An exposed β-strand poses an awkward chemical problem for a binder: its backbone offers hydrogen bonds, but its side chains can mix greasy groups with charges that are costly to strip of water. This site, on the antibiotic biosynthesis monooxygenase of Actinobacillus delphinicola, combined such a strand, rich in glutamate, with nonpolar patches on neighbouring helices. The binder was a 124-residue nanobody. Every structure and binding verdict here came from computation, with no experimental data behind it.

Target sequence: MSIVLIATIRAKAEFRDEIKTACEQMVKPSLADRGCEAYRLHLNTKDANEFVFYEVWQDASAIEAHNQSAHFQKFLSEIDGKCESVEIKELALI

Starting nanobody: QVQLVESGGSLVQPGGSLRLSCAASGRTFGTLLMGWFRQAPGKEREFVAAIELIGGKTNYADSAKGRFTLSRDNTKNTVYLQMNSLKPDDTAVYYCAASNILTRSIREKAFAYWGQGTQVTVSS

In silico complex, binder last:
């Protein structure tokens, strides 16, 4: 069964443009990761500092491999210390 | 569904040292923060220390600063609390906790997963 993740990244205001760029750069490489079924970046229409990924993965092993990928590790280094918060929710279809 | 198992709680003399471990298992890929809370008899549970699993940044309560060190094993879903210069006031049940939220304000409400606790007693 596919796994749905919602990742919410709230940038510190002074780093907003840098965080936006880092988030945008994740999309194409992540779509190429094995087991990635969807990977979409959104901006909260009422909070310009809030970026949201909608992700669909074939299984948990695909997510684990994505988390070890070079593009994910680069992303982590680029956002470190620059966010007000990060949240990850795992969802199941009901 | 993340399961947390604490170990290392013991009786120790004042000035002694103790290392607590917390192992996380299950679906851990959404976990962003792991840490420790403690509850002394007759008191509310209080924050001790937390580590961000993205980047490894640590946060300590004032009572822990300089005496406690939180670390993680990069190859395991395990965090360690090294407690040095222990005092009787450190006597408590220590709880491991995990969160899918990473925020600047570390609060008990942000933690969705809790261990069963491990007893630390500092006494002569």
């Amino acid at each position: 069964m596919s796994i749905v993740l919602i990742a919410t990244i709230r940038a510190k205001a002074e780093f907003r443009d840098e965080i936006k760029t880092a988030c945008e750069q994740m999309v194409k490489p992540s779509l190429a990761d094995r087991g990635c079924e969807a990977y979409r970046l959104h901006l909260n229409t009422k909070d310009a500092n809030e970026f949201v990924f909608y992700e669909v993965w074939q299984d948990a092993s695909a997510i684990e491999a994505h988390n070890q990928s070079a593009h994910f590790q680069k992303f982590l280094s680029e956002i470190d210390g620059k966010c007000e918060s990060v949240e990850i929710k795992e969802l199941a279809l009901i | 569904q993340v399961q947390l198992v604490e170990s290392g709680g013991s009786l120790v003399q004042p000035g002694g040292s103790l290392r607590l471990s917390c192992a996380a298992s299950g679906r851990t890929f959404g976990t962003l923060l792991m840490g420790w809370f403690r509850q002394a008899p007759g008191k509310e549970r209080e924050f001790v220390a937390a580590i961000e699993l993205i980047g490894g940044k640590t946060n300590y309560a004032d009572s822990a600063k300089g005496r406690f060190t939180l670390s993680r094993d990069n190859t395991k879903n395990t965090v360690y609390l090294q407690m040095n210069s222990l005092k009787p006031d450190d006597t408590a049940v220590y709880y491991c906790a995990a969160s899918n939220i990473l925020t600047r304000s570390i609060r008990e409400k942000a933690f969705a997963y809790w261990g069963q606790g491990t007893q630390v007693t500092v006494s002569s």

Numbering runs sequentially along each chain and follows no antibody scheme. In the starting model, the nanobody's CDR3 made backbone hydrogen bonds to target Val86 and Ile88, CDR1 lay over the strand and an adjacent helix, and CDR2 reached target Leu76. Each mutant was compared with the reference, meaning the best design up to that point.

## Mutant 1: L32I

The nanobody's Leu32, in CDR1, rested against target Val86, Glu87 and Ile88. Following L32I, predicted binding was sharply reduced, and no reliable docked arrangement emerged. Isoleucine is just as greasy as leucine but branches closer to the backbone, so the fit against the strand probably depended on shape.

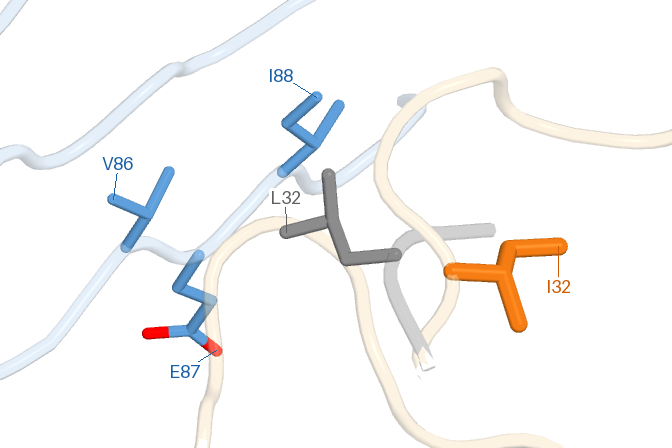
L32I overlaid on the reference pose near Val86, Glu87 and Ile88, with the old side chain gray, the new one orange and target residues blue. The close-ups each come from a single predicted structure, whose polar contacts are dashed; the text goes by what most predictions agree on, which may be fewer bonds.

## Mutant 2: I101K

Ile101 in CDR3 leaned on target Glu87. In the I101K mutant, the modelled association was stronger than in the reference. Lysine still lay against Glu87, with no salt bridge evident. Its methylene chain could plausibly preserve the packing while its positive tip suited the acidic surroundings. I101K was carried forward into the reference.

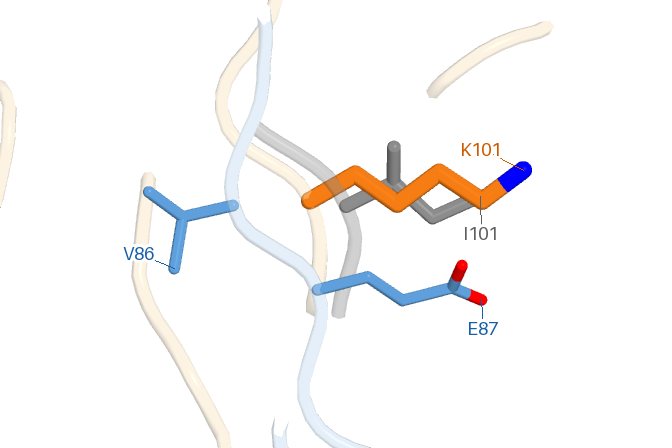
I101K beside target Val86 and Glu87.

## Mutant 3: L32K

This replacement put lysine at CDR1 position 32, where leucine covered target Val86, Glu87 and Ile88. As for the outcome, L32K was predicted to bind far more loosely, and the model could not place it with confidence. Despite the nearby glutamate, the spot apparently needed leucine's particular nonpolar shape, which neither lysine nor isoleucine supplied.

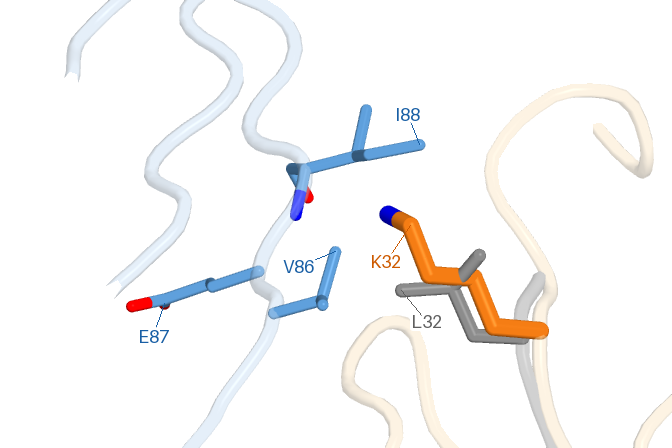
L32K superimposed on the reference pose, with target Val86, Glu87 and Ile88.

## Mutant 4: I54E

Ile54 in CDR2 sat against Leu76 on a target helix. Carrying I54E, the nanobody was expected to be a much weaker binder than the reference. No dependable pose was found. Glutamate presumably spoiled a hydrophobic contact, while also bringing negative charge to an already acidic site.

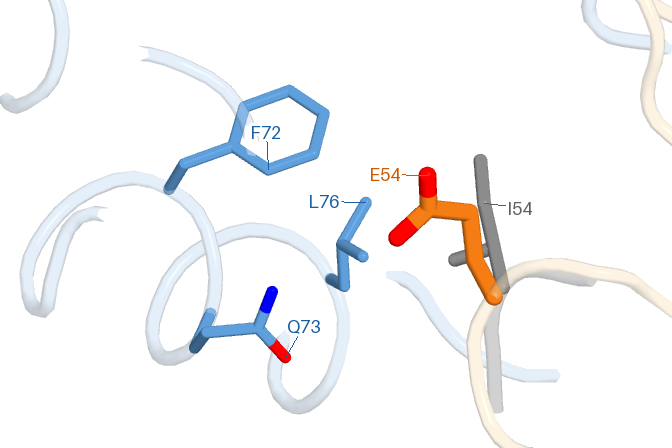
I54E laid onto the reference pose near target Phe72, Gln73 and Leu76.

## Mutant 5: I54A

Here the same Ile54, the partner of target Leu76, was cut back to alanine. Following I54A, computed binding fell steeply, again without a trustworthy pose. Alanine carries no charge, so charge alone could not account for both results at this position. The simpler inference was that Leu76 needed a substantial nonpolar partner.

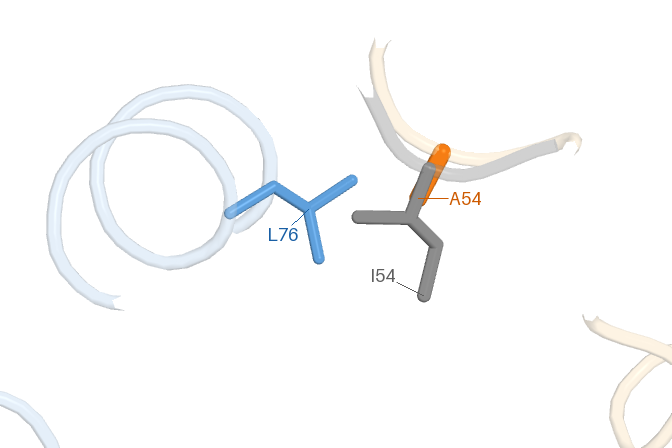
I54A overlaid on the reference pose next to target Leu76.

## Mutant 6: F29I

Phe29 in CDR1 nestled among target Leu5, Ala60, Ile63 and Glu90, where strands met a helix. In the F29I mutant, the predicted interaction was far weaker than in the reference, and its placement was uncertain. Isoleucine likely lacked the reach and flat face needed to span those residues.

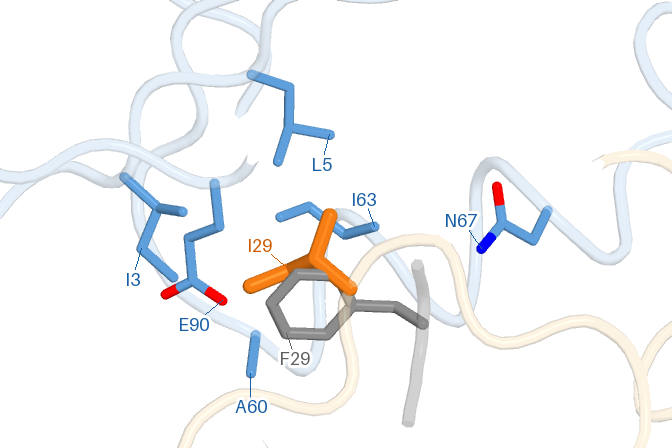
F29I with target Ile3, Leu5, Ala60, Ile63, Asn67 and Glu90.

## Mutant 7: R27L

Arg27 in CDR1 lay along target Glu90 and formed a salt bridge with it. With R27L, the nanobody was modelled as binding much more loosely, with no convincing pose. Leucine can offer a carboxylate neither charge nor a hydrogen bond, so Glu90 may have been left crowded without a polar partner at this position.

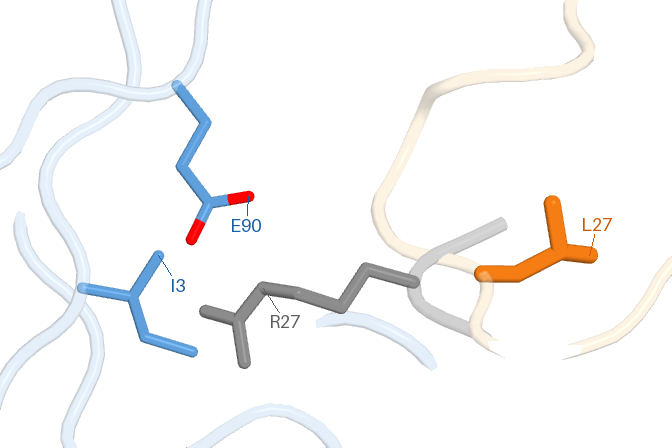
R27L superimposed on the reference pose beside target Ile3 and Glu90.

## Mutant 8: R104W

Arg104 in CDR3 only grazed target Glu84 in this reference, although the two had formed a salt bridge in the starting model. Carrying R104W, the nanobody was predicted to be a weaker binder. Tryptophan found no consistent contact with the target. The ring apparently gained nothing to offset the loss of a positive charge near Glu84.

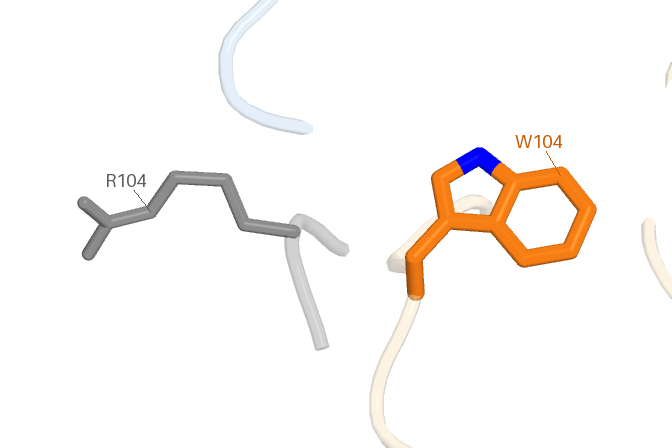
R104W with the reference laid onto the mutant's pose, and no target residue near enough to be drawn.

## Mutant 9: F29Y

This replacement added a hydroxyl to Phe29, whose ring contacted target Leu5, Ala60, Ile63 and Glu90. Following F29Y, predicted binding was enhanced. Tyrosine kept those contacts, reached Ile3, and hydrogen-bonded to Glu90, with a further bond from its backbone to Asn67. It seemed to suit a mixed pocket, giving the nonpolar residues a ring and the carboxylate a donor. The reference now carried I101K and F29Y.

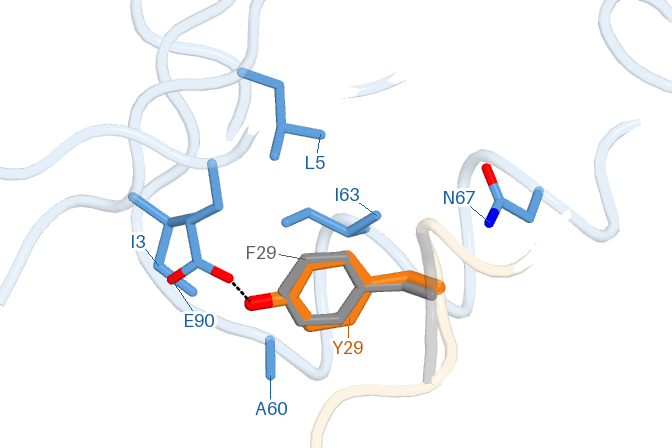
F29Y among target Ile3, Leu5, Ala60, Ile63, Asn67 and Glu90.

## Mutant 10: G30L

Gly30 in CDR1 made only glancing contact with target Ile88. In the G30L mutant, the computed association was stronger than in the reference. Leucine settled against Ile88 and Glu90, while the backbone bond from the nanobody's Tyr29 to target Asn67 disappeared. Covering more of the strand probably outweighed that loss. G30L joined the two earlier replacements in the reference.

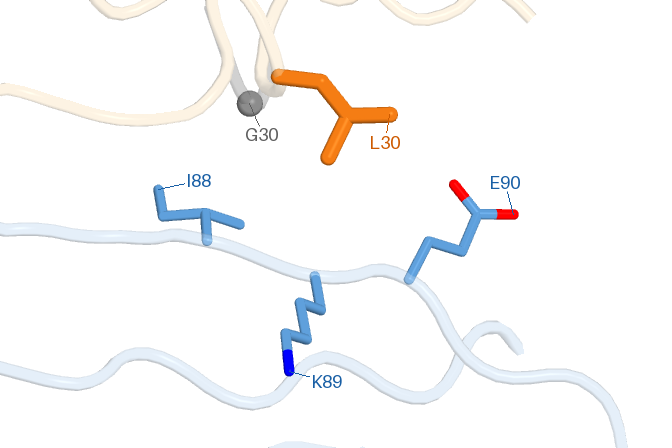
G30L beside target Ile88, Lys89 and Glu90.

## Mutant 11: R104Y

In the updated reference, Arg104 formed a salt bridge with target Glu84 and also lay against Lys12, despite their like charges. With R104Y, the prediction was for looser binding. Tyrosine merely brushed Glu84. Taken with the tryptophan result, this suggested that pairing with the glutamate was worth more than relieving any repulsion from Lys12.

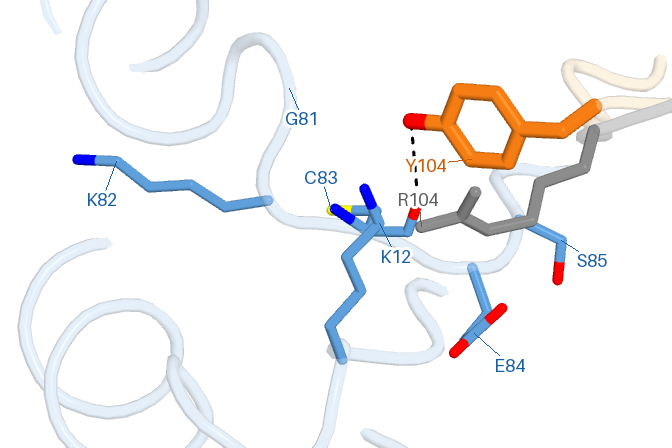
R104Y near target Lys12 and the stretch from Gly81 to Ser85.

## Mutant 12: Y29L

Tyr29 was now packed against target Leu5, Ala60 and Ile63 and hydrogen-bonded to Glu90. Carrying Y29L, the nanobody was expected to be a far weaker binder than the reference. Leucine contacted Asn67, Phe72 and Ile88 instead, abandoning the original pocket. Both aliphatic replacements here had fared badly, which pointed to a need for an aromatic ring beyond simple hydrophobicity.

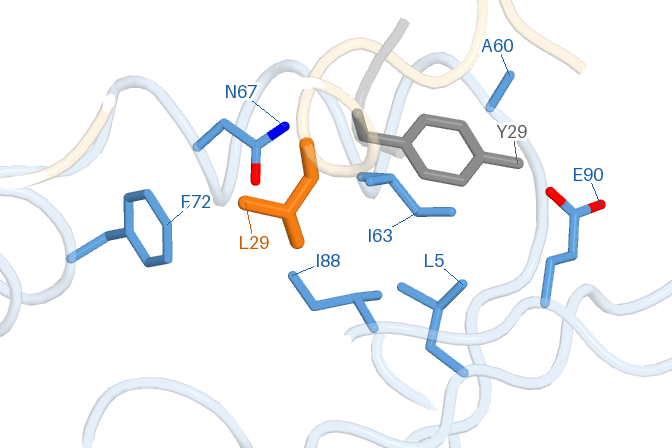
Y29L with target Leu5, Ala60, Ile63, Asn67, Phe72, Ile88 and Glu90.

## Mutant 13: N100Q

Asn100 in CDR3 packed against target Ile88 and hydrogen-bonded to its backbone through both main chain and side chain. Following N100Q, modelled binding was reduced. Glutamine preserved both kinds of hydrogen bond but lost the packing. Its extra methylene may have prevented the amide from sitting as snugly against the strand.

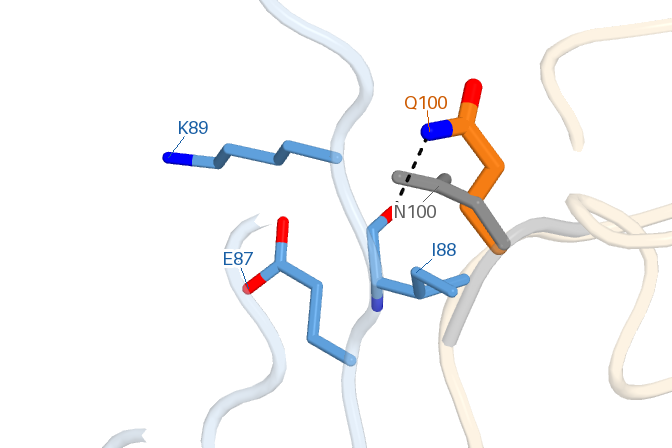
N100Q next to target Glu87, Ile88 and Lys89.

## Mutant 14: K101N

Lys101 in CDR3 rested on target Glu87. In the K101N mutant, the predicted interaction was weaker than in the reference. Asparagine still touched Glu87, and the nanobody's Leu102 even gained packing against Val86, so the contacts alone did not explain the decline. Lysine's advantage over both isoleucine and asparagine was consistent with a benefit from positive charge or greater length.

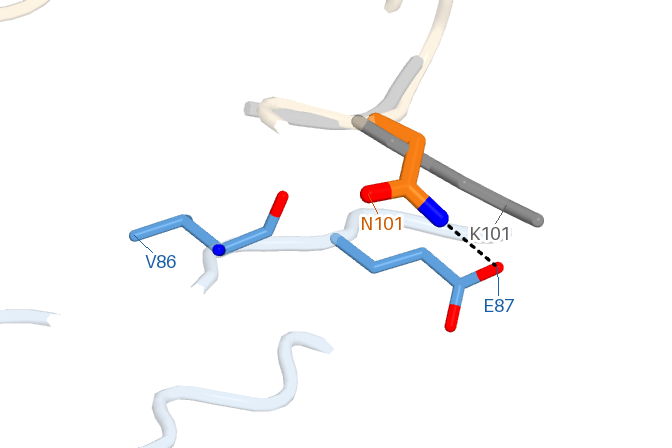
K101N beside target Val86 and Glu87.

## Mutant 15: L30E

Leu30 in CDR1 covered target Ile88 and Glu90. As for L30E, it was computed to bind far more loosely than the reference. The packing vanished, and the new carboxylate sat close to that of Glu90. Repulsion and the loss of nonpolar cover probably both contributed.

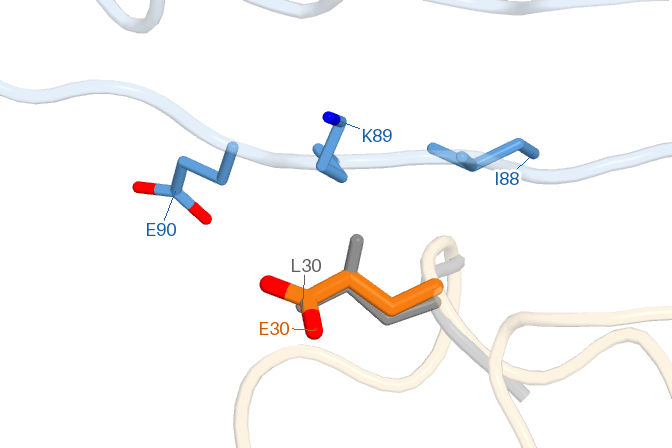
L30E near target Ile88, Lys89 and Glu90.

## Mutant 16: R27S

Arg27 still packed against target Glu90 and made its salt bridge there. Carrying R27S, the nanobody was predicted to bind about as well as the reference. Serine hydrogen-bonded to Glu90 in place of the ion pair. Set against the leucine result, obtained in an earlier background, this suggested that a polar partner mattered more than a full charge. With no clear gain, the reference kept arginine.

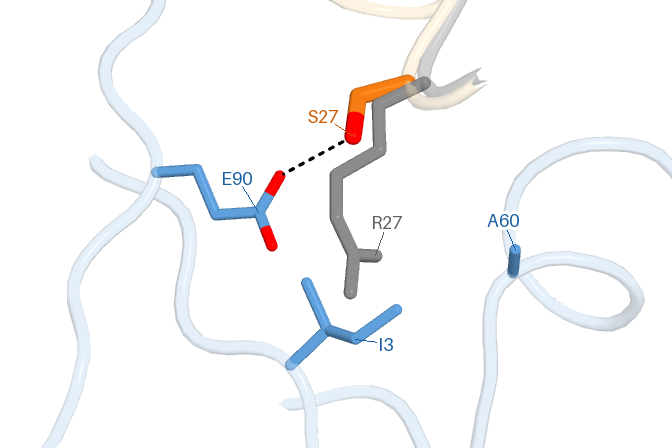
R27S with target Ile3, Ala60 and Glu90.

## What the predictions favored

The best design overall was mutant 10, carrying F29Y, G30L and I101K. Its predicted binding was far better than that of the starting nanobody, and its interface was modelled with confidence.

Final sequence: QVQLVESGGSLVQPGGSLRLSCAASGRTYLTLLMGWFRQAPGKEREFVAAIELIGGKTNYADSAKGRFTLSRDNTKNTVYLQMNSLKPDDTAVYYCAASNKLTRSIREKAFAYWGQGTQVTVSS

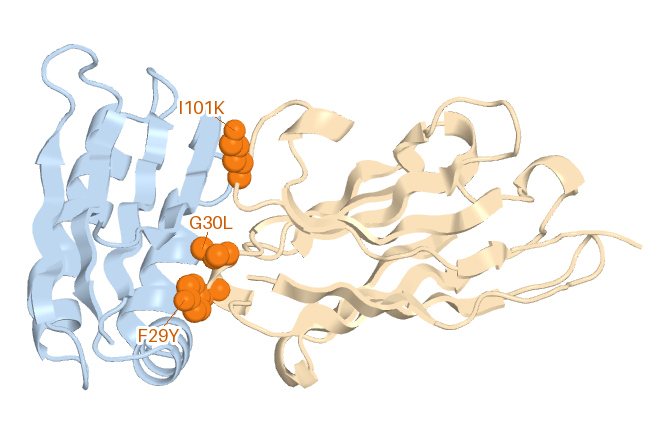
The whole final complex, with the target pale blue, the nanobody pale orange and the side chains that differ from the start as orange spheres.

The predictions favored well-fitted nonpolar side chains over the target's greasy patches. Binder position 29 needed an aromatic ring against Leu5, Ala60 and Ile63, preferably tyrosine, which also hydrogen-bonded to Glu90. Leucines at 30 and 32 covered the strand around Ile88, and isoleucine at 54 covered Leu76.

Along the strand, the models held the backbones of binder Asn100 and Leu102 against target Ile88 and Val86, with asparagine preferred over the longer glutamine. The target's glutamates were best met by positive or hydrogen-bonding partners: lysine at 101 for Glu87, arginine at 104 for Glu84, and arginine or serine at 27 for Glu90.

The heaviest predicted penalties came from glutamate at 30 or 54, alanine at 54, aliphatic residues at 29, leucine at 27, and either isoleucine or lysine at 32. Aromatic rings at 104 and asparagine at 101 cost less, but were also best avoided.